# Mutating a nanobody against the toxin HicA

The target is the toxin HicA from Candidatus Nomurabacteria, possibly a single domain of it: MPKVPNYKQLHSVLTSLGFKIIRQKGSHVQYFNGSICITIPKHSNREVSIGVFLEVLKKLNINKDQFWKI

The starting nanobody, numbered sequentially along the chain: QVQLQESGGGLVQAGGSLRLSCAASAATYRFYNAGWYRQAPGKERAAAAAADFFGSTTAADSVKGRFTISRDNAKNTVYLQMNSLKPEDTAVYYCAATGFGNRGLRYWGQGTQVTVSS

All structures and outcomes here are predictions, with no measurements behind them.

## CDR1 and CDR2

The first variant changes Y to N at position 29 and F to V at position 54. The binder's Y29 rests against target N33, and its F54 against target Q66 and I70. In silico, affinity declines relative to the starting design. No reliable complex emerges, and neither mutation can be blamed individually.

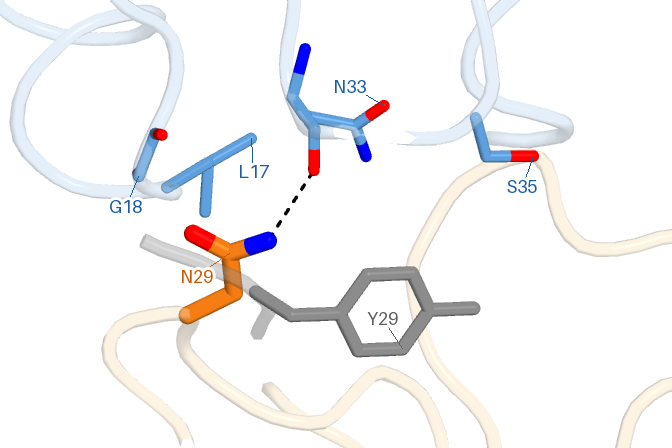
Y to N at position 29, with the old side chain gray, the new one orange, and target L17, G18, N33 and S35 blue. These views use one predicted model apiece and draw its polar contacts as dashes; the text counts only contacts that most of the models share.

## The CDR3 loop

R to H at position 103 replaces an arginine that lies against target N61 and hydrogen bonds to its backbone. The binder's predicted hold is about the same, so the starting design stays. H103 only grazes target S35, while binder F100 gains a backbone hydrogen bond to target N33, which may offset the loss.

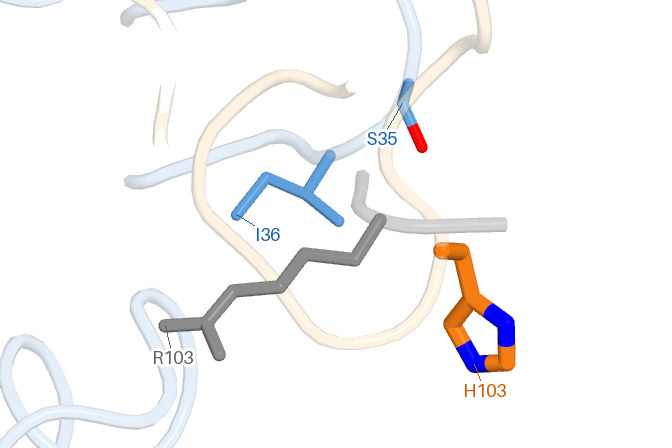
R to H at position 103 near target S35 and I36, with the old binder laid onto the new pose.

G to P at position 99 alters a residue with no steady target contact. The computed outcome is an improvement, making this the best design so far. P99 sits against target S35, and binder F100 again bonds to target N33. That bond brought no net gain in the previous variant, so the likelier explanation is the new packing or proline's stiffening of the loop.

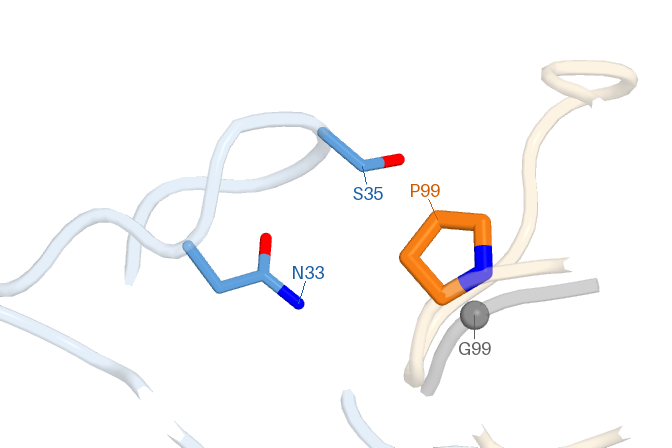
G to P at position 99, with target N33 and S35.

F to Y at position 100 adds a hydroxyl to a ring nestled against target L17 and I62. Predicted binding drops sharply. The variant cannot be placed with confidence, but a plausible reason is that these aliphatic side chains offer a hydroxyl no hydrogen-bond partner.

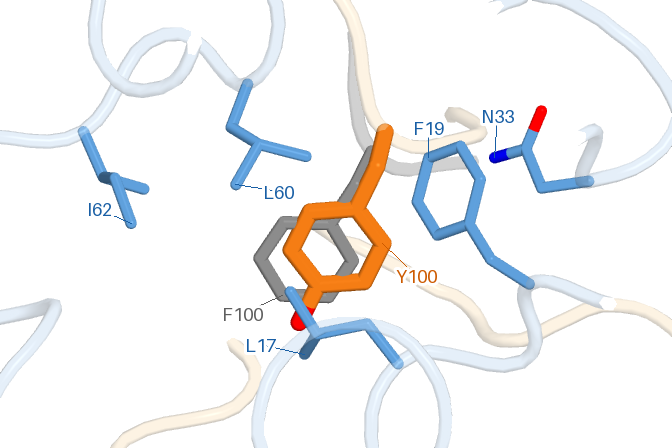
F to Y at position 100, with target L17, F19, N33, L60 and I62.

N to D at position 102 puts a negative charge on a residue that only brushes target S35. Modelled affinity is on par with the best design so far, which keeps N102. The aspartate makes the same faint contact, suggesting that this side chain contributes little here.

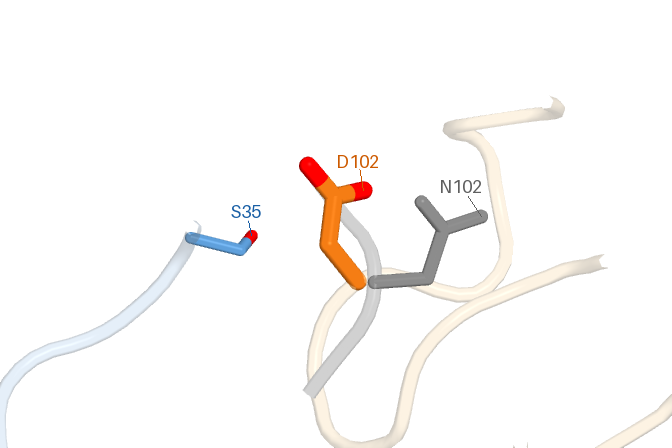
N to D at position 102, beside target S35.

## The aromatics at positions 29 and 54

The next variant pairs Y to F at position 29 with F to L at position 54. In the best design so far, Y29 touches target N33 and G34, and F54 covers target I62, Q66 and I70. The predicted hold is far weaker, with no dependable bound arrangement. Both swaps look conservative, yet the hydroxyl at 29, the ring at 54 or their combination appears to matter.

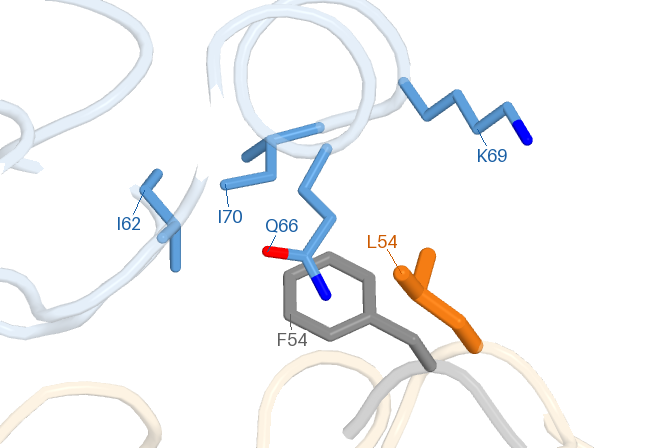
F to L at position 54, with target I62, Q66, K69 and I70.

F to S at position 54 comes alone, replacing the ring that meets target I62, Q66 and I70. The computed result is a large decline, and the binder's placement is uncertain. Small, polar serine presumably cannot cover the two isoleucines, which also casts suspicion on position 54 in both earlier pairs.

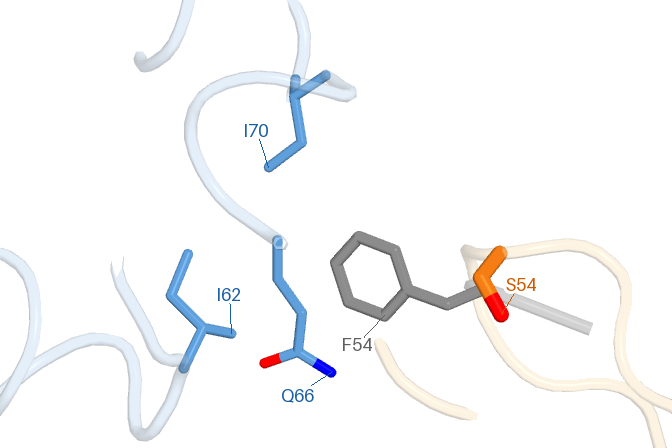
F to S at position 54, with target I62, Q66 and I70.

F to Y at position 54 adds a hydroxyl to the ring on that same patch. Predicted binding drops, though less than with serine. Y54 hydrogen bonds to the backbone of target Q66 and leans on Q66 and K69, but leaves I62 and I70. The new polar bond apparently does not repay the lost hydrophobic contact.

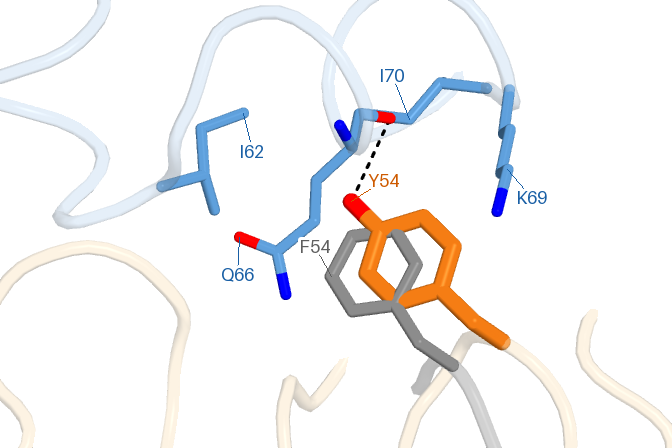
F to Y at position 54, with target I62, Q66, K69 and I70.

## The CDR1 edge

Y to V at position 29 shrinks the side chain lying against target N33 and G34. In silico, affinity improves, and this becomes the best design so far. V29 only skims target L17, G18 and N33, so its contacts do not explain the gain. A compact, beta-branched residue may simply suit the loop's shape.

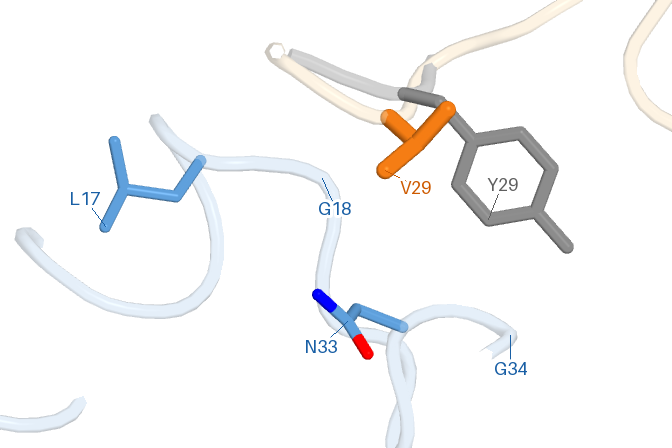
Y to V at position 29, with target L17, G18, N33 and G34.

T to L at position 28 replaces a threonine resting on target K20. The binder's modelled hold is weaker. L28 makes only glancing contact with target L17, G18 and K20. Elsewhere, binder F54 picks up target K69, while binder P99 and L105 both lose target S35, so the cost may come from a shift that loosens CDR3.

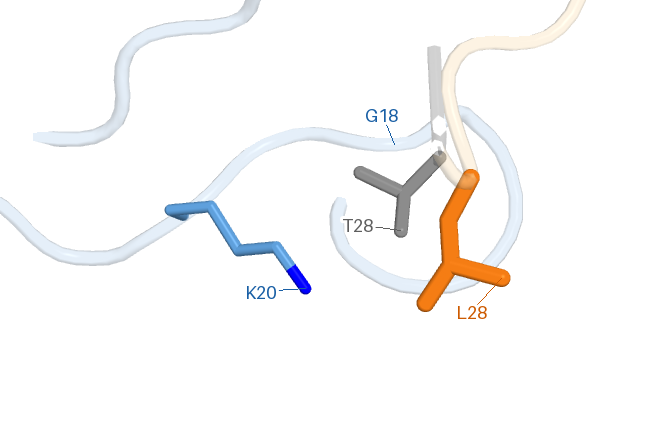
T to L at position 28, with target G18 and K20.

## CDR3 and the neighbouring loops

F to S at position 100 affects the residue whose ring meets target L17 and I62 and whose backbone bonds to target N33. The predicted outcome is a steep decline, with no trustworthy complex. Taken with the tyrosine result, this suggests that the site needs a side chain both large and nonpolar.

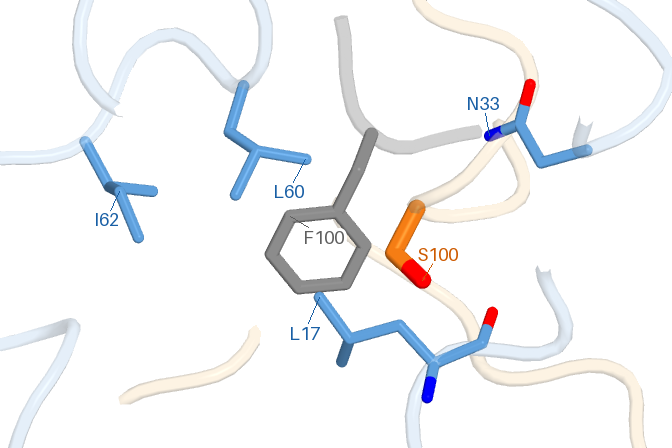
F to S at position 100, laid onto the earlier design's pose, with target L17, N33, L60 and I62.

F to Y at position 53 comes with G to D at position 101. F53 contacts target L17, and G101 shares a backbone-to-backbone hydrogen bond with target L60. Computed binding rises, and both mutations are carried forward.

Y53 keeps the contact with target L17, while D101 hydrogen bonds to target S35 and fits against S35 and I36. Binder Y32 now reaches target I62, binder F54 reaches target K69, and the backbone of binder N102 bonds to that of target K59, although binder P99 loses target S35. An aspartate is a natural partner for a serine and may help reseat the loop, but neither mutation is tested alone.

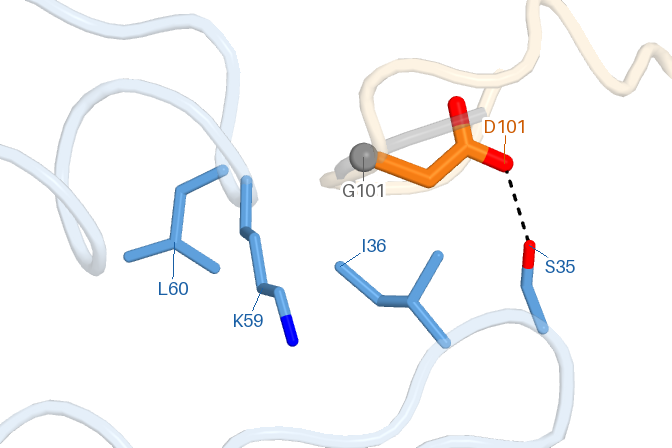
G to D at position 101, with target S35, I36, K59 and L60.

Another variant combines D to W at position 101 with R to K at position 103. D101 engages target S35 and I36, and R103 by now also touches I36 and bonds to the S35 backbone. In silico, affinity falls far below that of the best design so far.

W101 lies across target N33, S35 and I36 without the aspartate's hydrogen bond, and K103 turns to target N61, bonding to its backbone. The binder also loses the backbone bonds from F100 to target N33 and from N102 to target K59, plus the Y32 contact with target I62. The pair probably pushes CDR3 out of its hydrogen-bonding position.

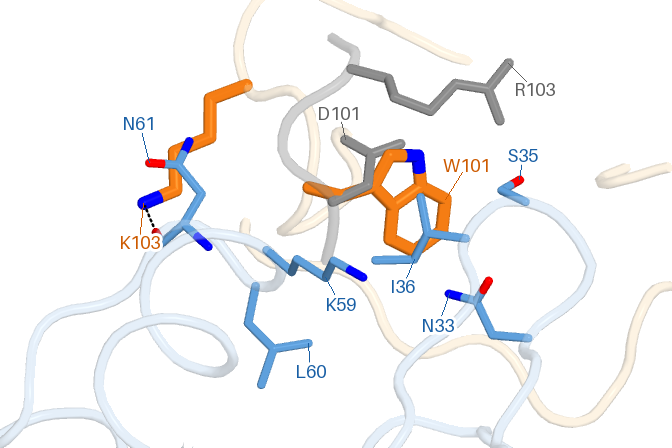
D to W at position 101 and R to K at position 103, with target N33, S35, I36, K59, L60 and N61.

Y to R at position 32 is paired with R to E at position 103. Y32 sits against target I62, while R103 meets target I36 and the S35 backbone. The predicted hold is stronger, making this the best design so far.

R32 rests against target N61, E103 keeps only the contact with target I36, and binder F54 loses target K69. No new hydrogen bond or salt bridge accounts for the gain. The redistributed charge might suit this lysine-rich target, but the credit belongs to the pair.

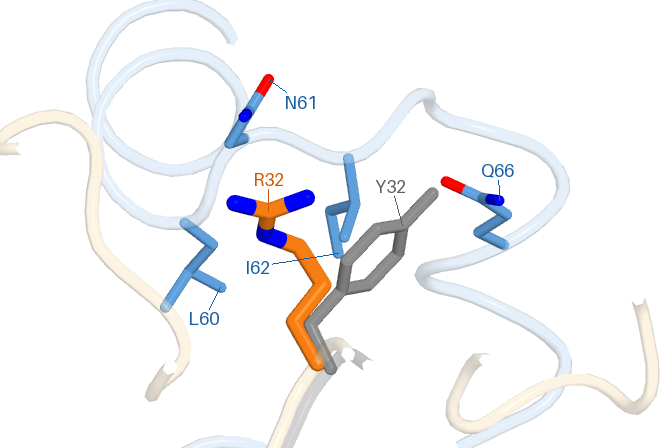
Y to R at position 32, with target L60, N61, I62 and Q66.

Y to H at position 53 and D to F at position 101 replace, respectively, the ring on target L17 and the aspartate on target S35 and I36. The computed outcome is a large decline, with no convincing placement. Phenylalanine cannot make the aspartate's side-chain hydrogen bonds, and histidine may cover leucine poorly, so either or both could be responsible.

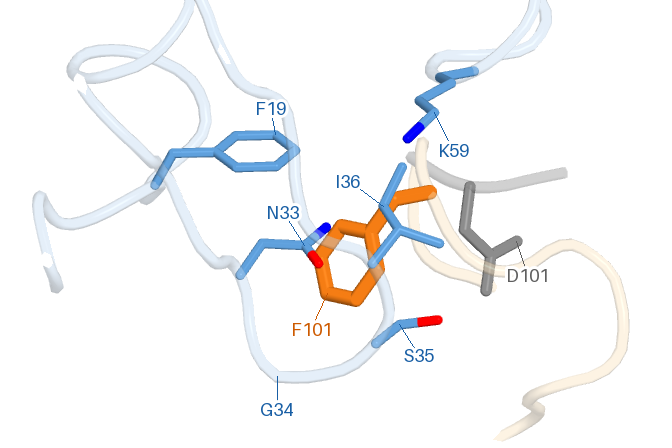
D to F at position 101, laid onto the earlier design's pose, with target F19, N33, G34, S35, I36 and K59.

T to E at position 28 changes a residue that now only grazes target L17, G18 and K20. Predicted binding stays about level, so T28 is kept. E28 does form a salt bridge with target K20, but an ion pair at the edge may only just repay the cost of displacing water.

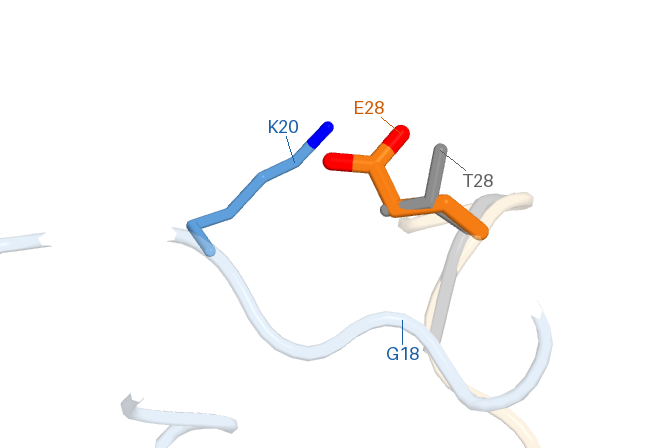
T to E at position 28, with target G18 and K20.

## The whole interface

The best design overall carries V29, R32, Y53, P99, D101 and E103. It is predicted to bind far better than the start, through a confidently modelled interface.

Its sequence: QVQLQESGGGLVQAGGSLRLSCAASAATVRFRNAGWYRQAPGKERAAAAAADYFGSTTAADSVKGRFTISRDNAKNTVYLQMNSLKPEDTAVYYCAATPFDNEGLRYWGQGTQVTVSS

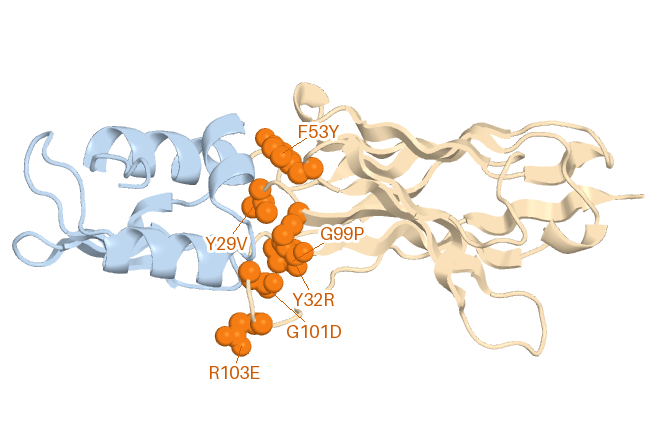
The final complex, with the target pale blue, the binder pale orange and the side chains that differ from the start as orange spheres.

The predictions favor two phenylalanine anchors on the binder: F100 against target L17, L60 and I62, and F54 against target I62, Q66 and I70. Binder Y53 and R30 add cover for target L17. Around this core they favor hydrogen bonds, from a small acidic residue at binder position 101 to target S35, and from the backbones of binder R30, F100 and N102 to target L17, N33 and K59, respectively.

They also favor a compact valine at binder position 29 and a rigid proline at 99, though neither ends up as a main contact. Binder R32 and E103, against target N61 and I36, are supported only as a pair, as are Y53 and D101.

The predictions argue against shrinking either anchor or giving it a hydroxyl, and against leucine at binder position 28. Bulky aromatics at 101 also look best avoided, although both were tried only alongside a second mutation.